# Side-chain changes in a helical minibinder against a pseudouridine synthase

This site on a pseudouridine synthase from Bacillota poses a mixed chemical problem. Small nonpolar patches lie among loops full of charged side chains and exposed backbone, so a binder has to cover the greasy parts while replacing the hydrogen bonds that polar groups would otherwise make with water.

Target sequence: MQRLDKILSEAGVASRKELKSLIRAGRVTVDGAVVREEAKKFDEAACTIAVDGAAVEKYRKVLLMLHKPAGYVTSTDDPRDRTVMELIPERYRKFGVTPVGRLDKETEGLLLLTNDGDLAHRILSPRSGVWKTYYAEHEGTASAEDCAAFEAGLTLGDGTKCLPARLEPQGHGKSLIHVQEGKYHQVRRMMAARGMPVTYLKRIAEGGLTLGGLEKGAVAELDVV

Starting binder, 63 residues with two helices: RSMAEYFFEEFMEAFEDFLHQLKFIAKGNYTDEDLQLLKDMYEYFLEQLKEFLRAARRELRRR

Co-folded model of the target and the binder:
């Protein structure tokens, strides 16, 4: 049982101050009946609430997958650049979803968002060792020696030692790259260290989740694992 | 565990990358590209710290 004003506040309808006025003005119905008492309690799982006749989707924990386009920063707010939040439907933004796992501005692909901290830690913890798969277009063509170097664990120009990774050539200038960590610009730096600078990068899988057929810029809600 | 705690871990990873690069440059055998990478890593871990602070503030408001 929960107060009407708290149910509406958590659903992102308005601030608690504004909700008192809105409710007392008779603009809220619960199961079709006007309720003017902001403190009245309801079973939020069992009731249907509307504001000005429009049904309210109650707060819930969600996991979203976005096919992130290039040109958007992975942030909740940025003074200079467009953020991935512009691509998230308002109903989910009202629930306070944020990106988990980051893609660089010019990197395309699988980006997850959630408002569930336990889920974020379980699936996407930075130290979880979750494998990620990238599709890259790049200069040059990957050789067997390049693949062996990835499996052995590359040392980058600044002495950074990478964990074992996997490089799968996909023809001229194209490769799949599998990494189990997320160091700063790691895939780009690894490919550059082998003389194959990346010109296009797309994350296509992370932790058993795949991008599948999700179109660029589109969002899908995932079932919680 | 909370979203703030999650973003703290993201910040720590980014900060460790920055510290590694900073130590590398301090040894004196670096290029202009290495300096640019350091600057980029600095800006990157600051963004993670901002996300942590935003998450922490959201949690306070929900109490």
């Amino acid at each position: 049982m929960q107060r009407l004003d708290k149910i509406l506040s958590e659903a992102g309808v308005a601030s608690r101050k504004e909700l008192k006025s809105l409710i007392r003005a008779g603009r809220v119905t619960v199961d079709g009946a006007v309720v003017r008492e902001e403190a009245k309690k309801f079973d939020e799982a069992a009731c249907t609430i509307a504001v000005d006749g429009a049904a309210v989707e109650k707060y819930r924990k969600v996991l979203l997958m976005l096919h992130k386009p290039a040109g958007y920063v992975t942030s909740t707010d940025d003074p200079r650049d467009r953020t991935v939040m512009e691509l998230i439907p308002e109903r989910y933004r009202k629930f306070g979803v944020t990106p988990v796992g980051r893609l660089d501005k010019e990197t395309e692909g699988l980006l997850l968002l959630t408002n569930d901290g336990d889920l974020a830690h379980r699936i996407l913890s930075p130290r979880s060792g979750v494998w990620k798969t990238y599709y890259a277009e790049h200069e040059g063509t990957a050789s067997a020696e390049d693949c062996a170097a990835f499996e052995a664990g590359l040392t980058l120009g600044d002495g950074t030692k990478c964990l074992p990774a996997r490089l799968e050539p996909q023809g001229h200038g194209k490769s799949l790259i599998h990494v189990q960590e997320g160091k700063y610009h790691q895939v780009r730096r690894m490919m550059a260290a082998r003389g194959m600078p990346v010109t296009y990068l797309k994350r296509i899988a992370e932790g058993g989740l795949t991008l599948g057929g999700l179109e660029k810029g589109a969002v899908a809600e995932l079932d919680v694992v | 565990r909370s979203m703030a705690e999650y973003f703290f871990e993201e910040f720590m990873e980014a900060f460790e990358d920055f510290l590694h690069q900073l130590k590398f440059i301090a040894k004196g055998n670096y290029t202009d590209e290495d300096l640019q990478l350091l600057k980029d890593m600095y800006e990157y871990f600051l963004e993670q710290l901002k996300e942590f602070l935003r998450a922490a503030r959201r949690e306070l408001r929900r109490r």

All structures and binding effects here come from computed models of the complex, not from measurements.

Each mutant is built on the baseline, meaning the best design so far, and compared with it. Changes carry forward only when a mutant becomes the baseline. Changed residues always belong to the binder, and the partners they touch belong to the target.

## Y6F and E10Q

On helix 1, Y6 sits against target V100, A120, H121 and P126 and hydrogen-bonds to the G101 backbone, while E10 rests on P126. The pair of changes is predicted to weaken binding. F6 keeps most of the packing but loses the G101 bond, and Q10 only grazes P126. Neither change can be blamed alone.

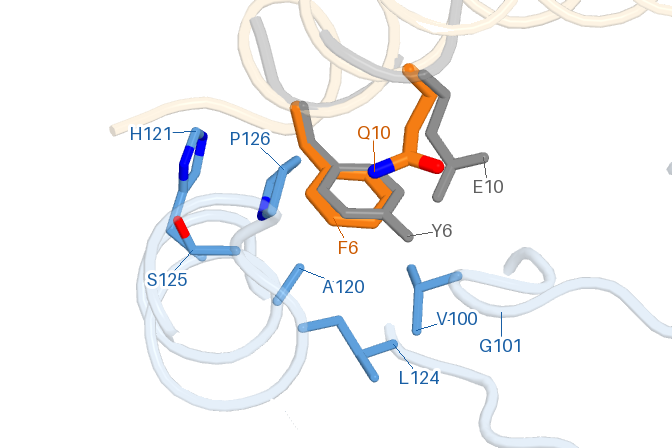
Y6F and E10Q near target G101, H121 and P126, with old side chains gray, new ones orange and target residues blue. These views use one predicted model apiece and draw its polar contacts as dashes; a bond that most other predictions lack is treated as absent in the text.

## D17Q and Q21H

Farther along helix 1, D17 hydrogen-bonds to the backbone of target Y184, and Q21 hardly reaches D158. This mutant is predicted to strengthen binding and becomes the baseline. Q17 keeps the backbone bond and adds packing against K183, while H21 lies against D158 and hydrogen-bonds to it. A closer fit to both loops probably helps, though the credit cannot be divided.

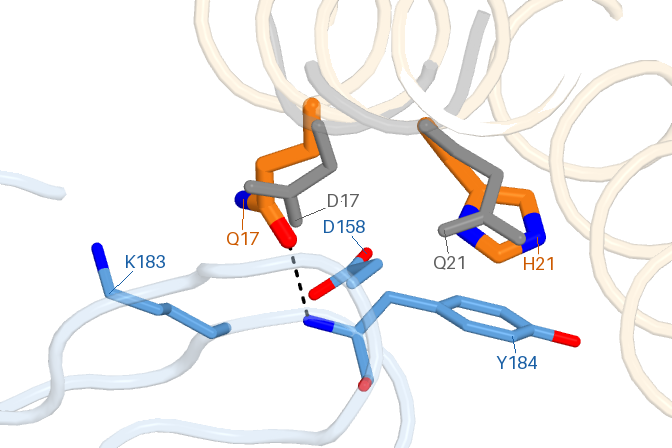
D17Q and Q21H beside target D158, K183 and Y184.

## Y6F and Q48N

Y6 now lies against target V100, A120, H121 and L124, still bonded to G101. Q48, on helix 2, only brushes R102. Predicted binding is essentially unchanged. F6 keeps the packing and adds S125, and N48 stays marginal, suggesting that the tyrosine hydroxyl is dispensable here.

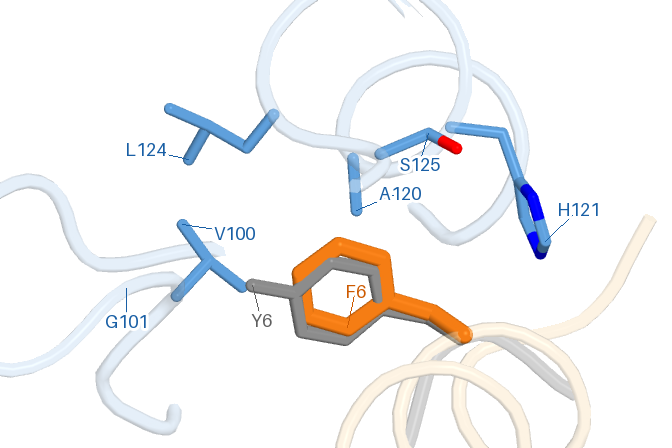
Y6F among target V100, G101, H121 and L124.

## S2T, Y6F and Q48N

The same pair comes with a change at S2, whose backbone bonds to target H121 from the N-terminal loop. The prediction is again level with the baseline. T2 retains that bond, which needs no particular side chain, and N48 bonds to R102 without evident benefit.

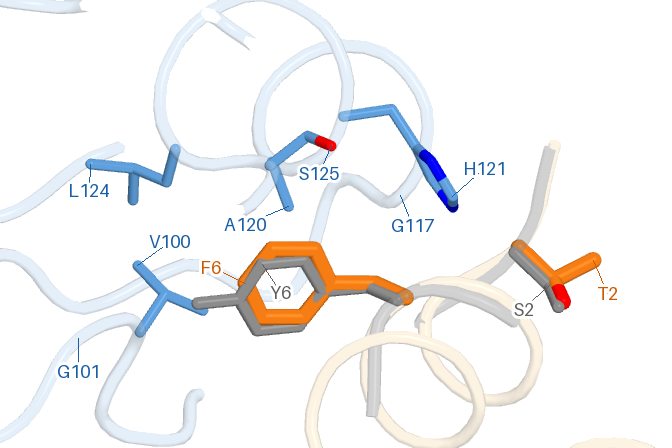
Y6F and S2T near target G117, A120 and H121.

## M3S, D40W and R62Q

M3, early in helix 1, covers target T114 through G117 and A120. On helix 2, D40 touches Y184, and R62 contacts K6 and Y59. The result is a predicted loss. W40 still meets Y184, but S3 only skims G117 and Q62 has no lasting partner. Contacts lost at both ends of the chain may add up.

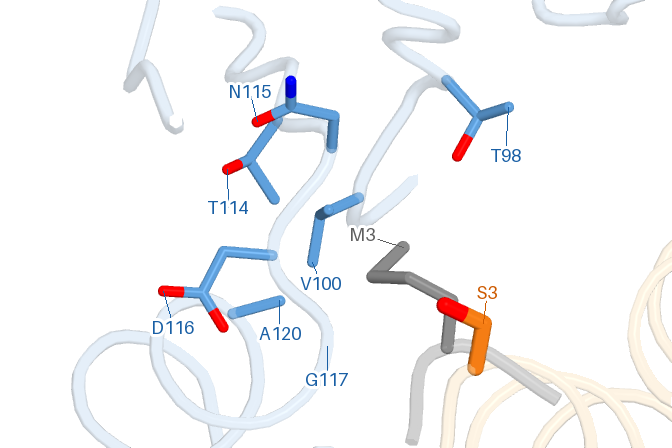
M3S facing target T114, N115, G117 and A120.

## Y6W, F7H and R54H

Y6 occupies the patch around target A120, F7 leans on T98, and R54 on helix 2 bonds to T76. Predicted binding holds steady. W6 bonds to the A120 and L124 backbones and H7 to T98, while H54 nearly leaves T76. New and lost interactions may cancel.

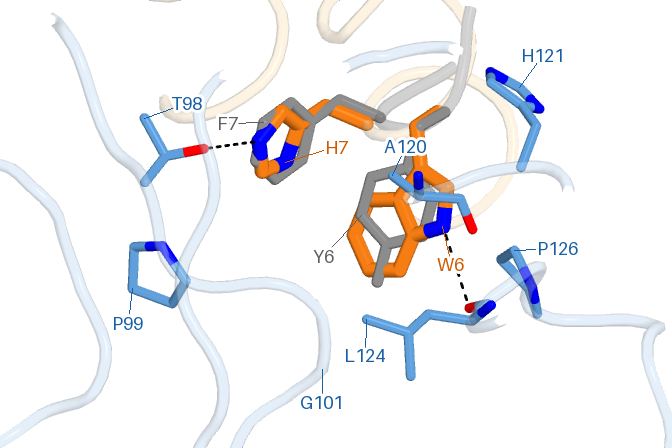
Y6W and F7H with target T98, A120 and L124.

## Y6F, E10I and E51H

Y6 bonds to target G101, E10 touches P126, and E51 on helix 2 bonds to both the side chain and backbone of T76. These changes are predicted to weaken binding. F6 and I10 preserve their packing, although F6 loses its backbone bond to H121. H51 touches S75 and T76 without hydrogen bonding, a plausible contributor to the loss.

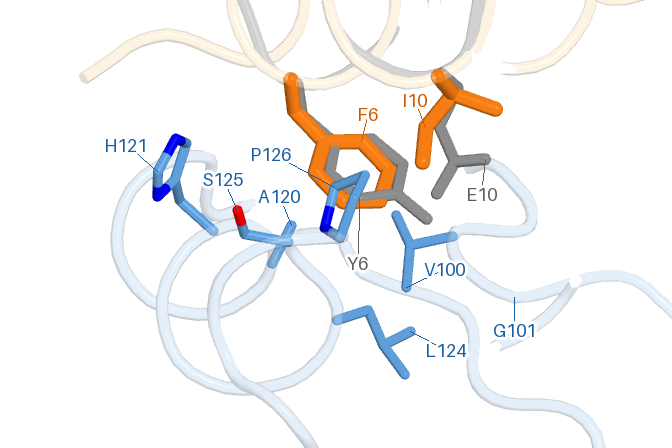
Y6F and E10I near target G101, H121 and P126.

## Q48W, R58H and R62N

Along helix 2, Q48 grazes target R102, R58 grazes G96 and T98, and R62 engages K6 and Y59. There is no appreciable predicted change. W48 settles against G101 and R102, while H58 and N62 largely disengage. Either the new packing compensates, or the C-terminal contacts matter little.

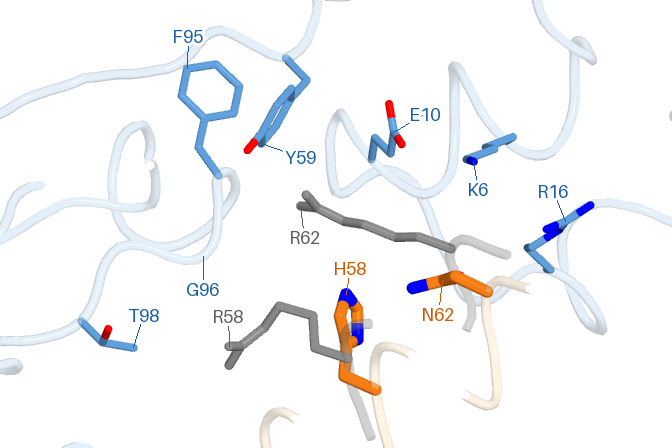
R62N and R58H near target K6, Y59, G96 and T98.

## Y6V and F24N

Y6 spans target V100, A120, H121 and L124, while F24, late in helix 1, rests on D158. The predicted effect is neutral. V6 reaches G117, A120 and H121, and N24 stays against D158. Neither ring appears essential, although new bonds elsewhere, including binder Q48 to target R102, could mask a cost.

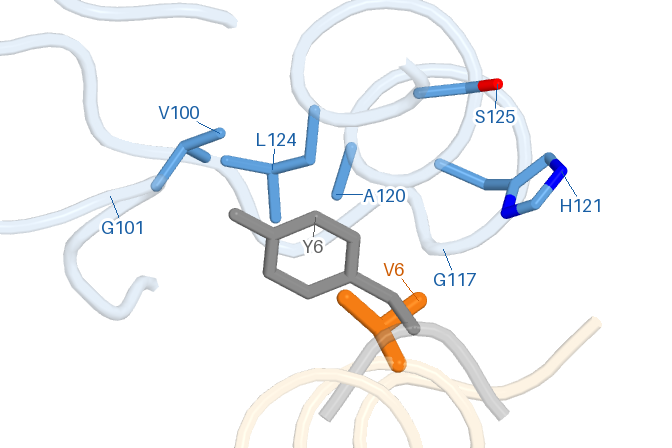
Y6V beside target V100, G117, A120 and H121.

## H20R, F24Y and E51Q

H20 on helix 1 bonds to the backbones of target D158 and T160, F24 touches D158, and E51 holds T76. This mutant gives a predicted loss. R20 shifts its bond to the G159 backbone, Y24 remains on D158, and Q51 keeps the T76 side-chain bond but loses the backbone one. As with E51H, removing the carboxylate may hurt, but it is not isolated.

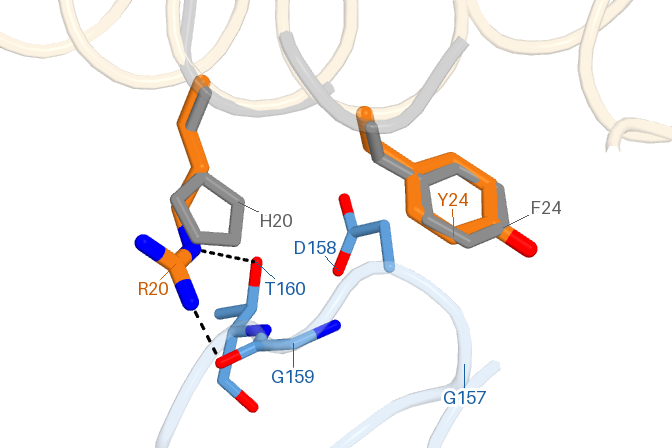
H20R and F24Y along target G157 through T160.

## H20N, H21Y and F24N

All three positions face one target loop: H20 bonds to its backbone, H21 bonds to D158, and F24 lies against D158. The predicted loss is large. N20 loses steady contact and Y21 packs without a hydrogen bond, though N24 gains one to the D158 backbone. Giving up both histidines' bonds together is the likely cost.

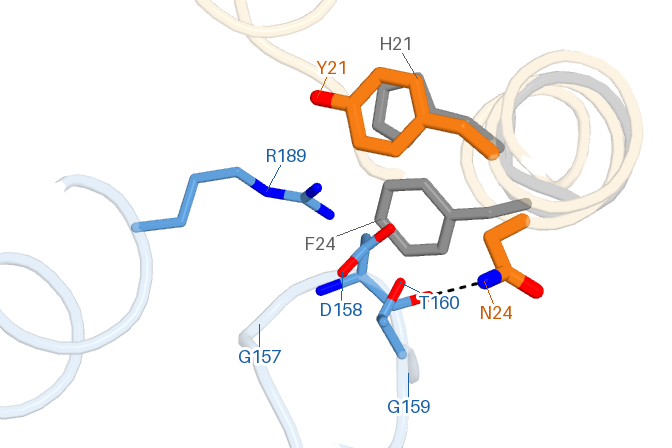
F24N and H21Y near target D158, T160 and R189.

## H20Q and D40M

H20 holds the target backbone at D158 and T160, and D40 sits against Y184. Predicted binding stays about the same. Q20 bonds to T160 and the G159 backbone, and M40 still touches Y184. Glutamine, one carbon longer than asparagine, apparently reaches far enough to stand in for histidine.

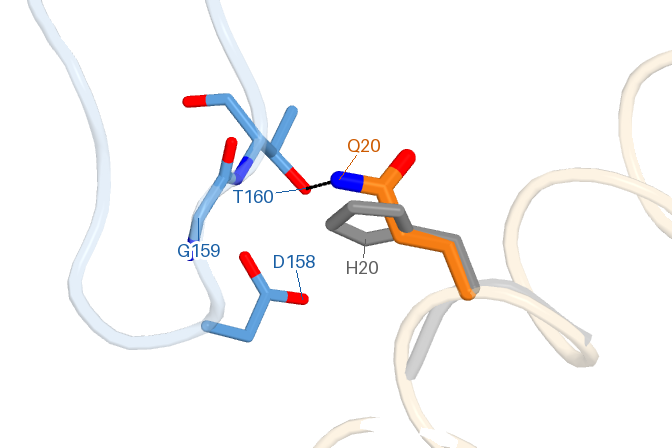
H20Q beside target D158, G159 and T160.

## H21R and R54S

H21 hydrogen-bonds to target D158, and R54 to T76. Replacing both is predicted to weaken binding. R21 forms a salt bridge with D158 but also approaches the positive target R189, and S54 loses contact. Repulsion may offset the salt bridge, and the missing T76 bond could contribute too.

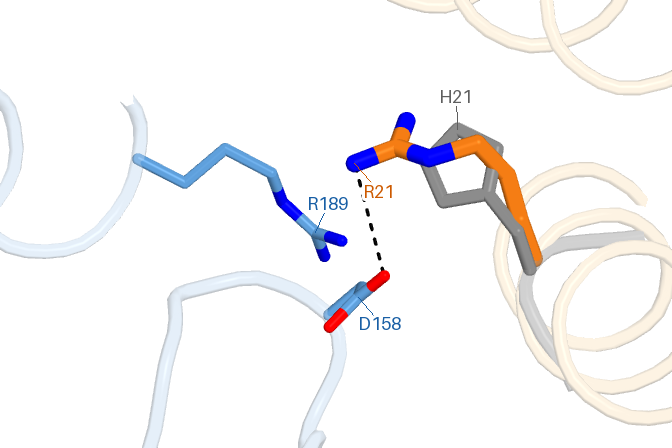
H21R with target D158 and R189.

## Y6L, M41A and Y44V

Y6 covers the patch around target A120. In the middle of helix 2, M41 and Y44 press against Y184, with Y44 also meeting R102. This mutant is predicted to weaken binding sharply. L6 retains only A120 and H121, A41 loses Y184, and V44 loses R102. Since a small residue at position 6 is tolerated in the Y6V mutant, the trimming of helix 2 is the stronger suspect.

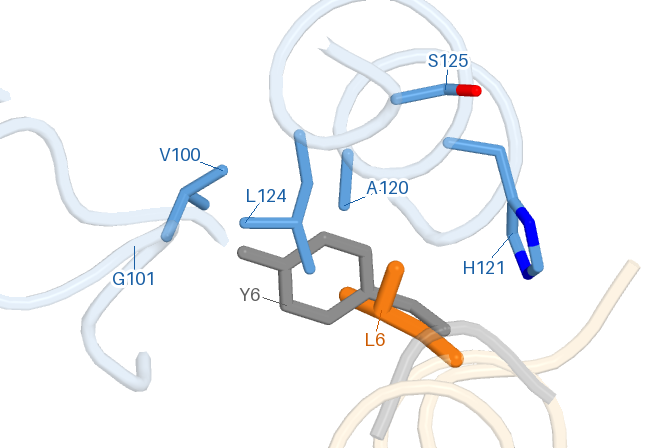
Y6L near target V100, A120, H121 and L124.

## M3V and E10M

M3 spreads over target T114 through G117 and A120, and E10 meets P126. The prediction matches the baseline closely. V3 keeps only N115, while M10 stays on P126. The contacts do not clearly explain why so much lost packing is tolerated.

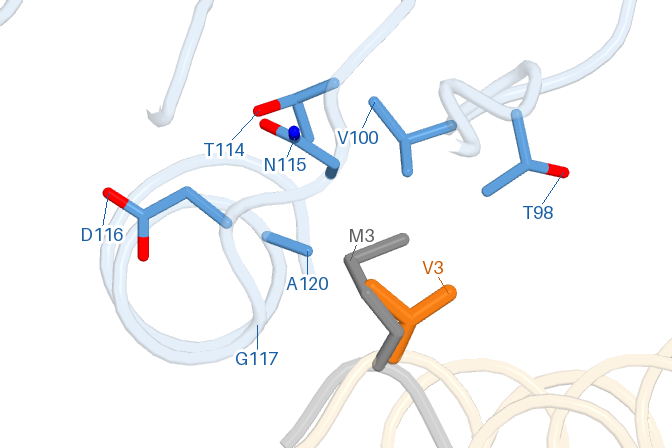
M3V facing target T114, N115 and A120.

## E5S and Y6F

E5, on helix 1, scarcely reaches target H121, and Y6 bonds to G101. Neither a gain nor a loss is predicted. S5 bonds to H121 and F6 keeps the nonpolar contacts, again suggesting that the G101 bond is optional.

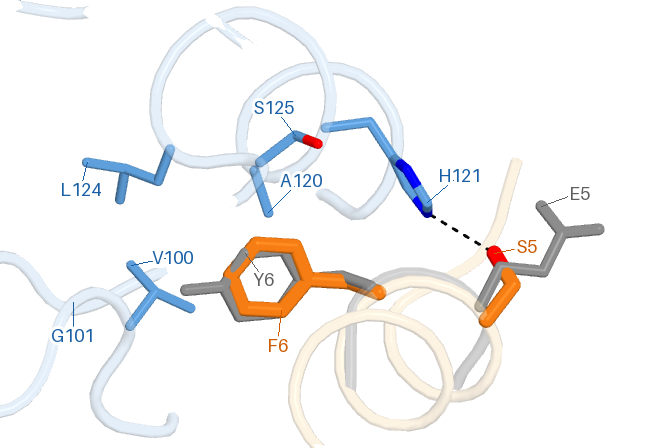
Y6F and E5S near target V100, G101 and H121.

## Y6F, F7K and Q48N

Y6 bonds to target G101, F7 rests on T98, and Q48 brushes R102. The result is a predicted gain, and this mutant becomes the baseline. K7 keeps the T98 packing and adds hydrogen bonds to T98 and the P99 backbone, while binder M3 extends onto target T98 and V100.

Y6F with Q48N is neutral by itself, so F7K makes the difference in this background. Lysine probably suits the spot because its carbon chain packs while its amine donates hydrogen bonds, which phenylalanine cannot do.

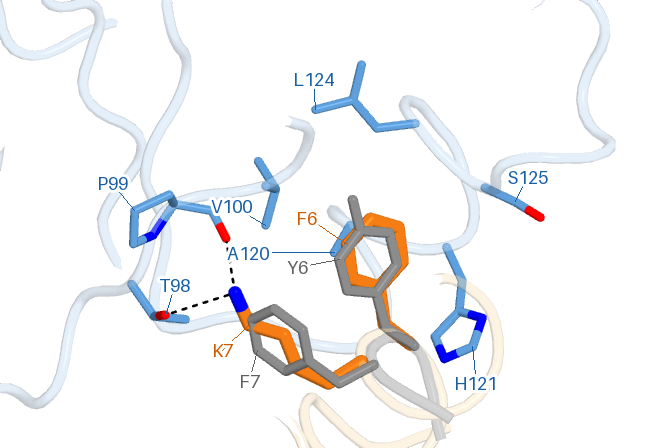
Y6F and F7K with target T98, P99, V100 and H121.

## What this target wants from a binder

The best design overall carries Y6F, F7K, D17Q, Q21H and Q48N, and is predicted to bind more strongly than the start, with a confidently modelled interface.

Final sequence: RSMAEFKFEEFMEAFEQFLHHLKFIAKGNYTDEDLQLLKDMYEYFLENLKEFLRAARRELRRR

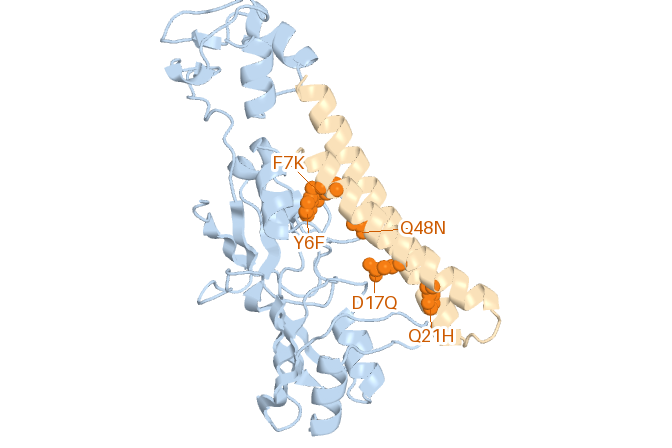
The final complex, with the target pale blue, the binder pale orange and side chains that differ from the start as orange spheres.

On helix 1, the predictions favor side chains that both pack and hydrogen-bond: lysine at 7 for target T98 and P99, glutamine at 17 for K183 and Y184, and histidine at 21 for D158. Histidine or glutamine at 20 holds the same loop as position 21. Position 6 suits a hydrophobic group against A120 and H121, with latitude in size, and position 3 accepts methionine or valine.

On helix 2, they favor keeping bulky M41 and Y44 against target Y184 and R102, and E51 as a hydrogen-bond acceptor at S75 and T76.

They argue against shrinking positions 41 and 44 together, removing the hydrogen bonds at both 20 and 21, replacing E51, or putting arginine at 21 near target R189. Each of those warnings comes from a mutant with several changes, so the blame remains an inference.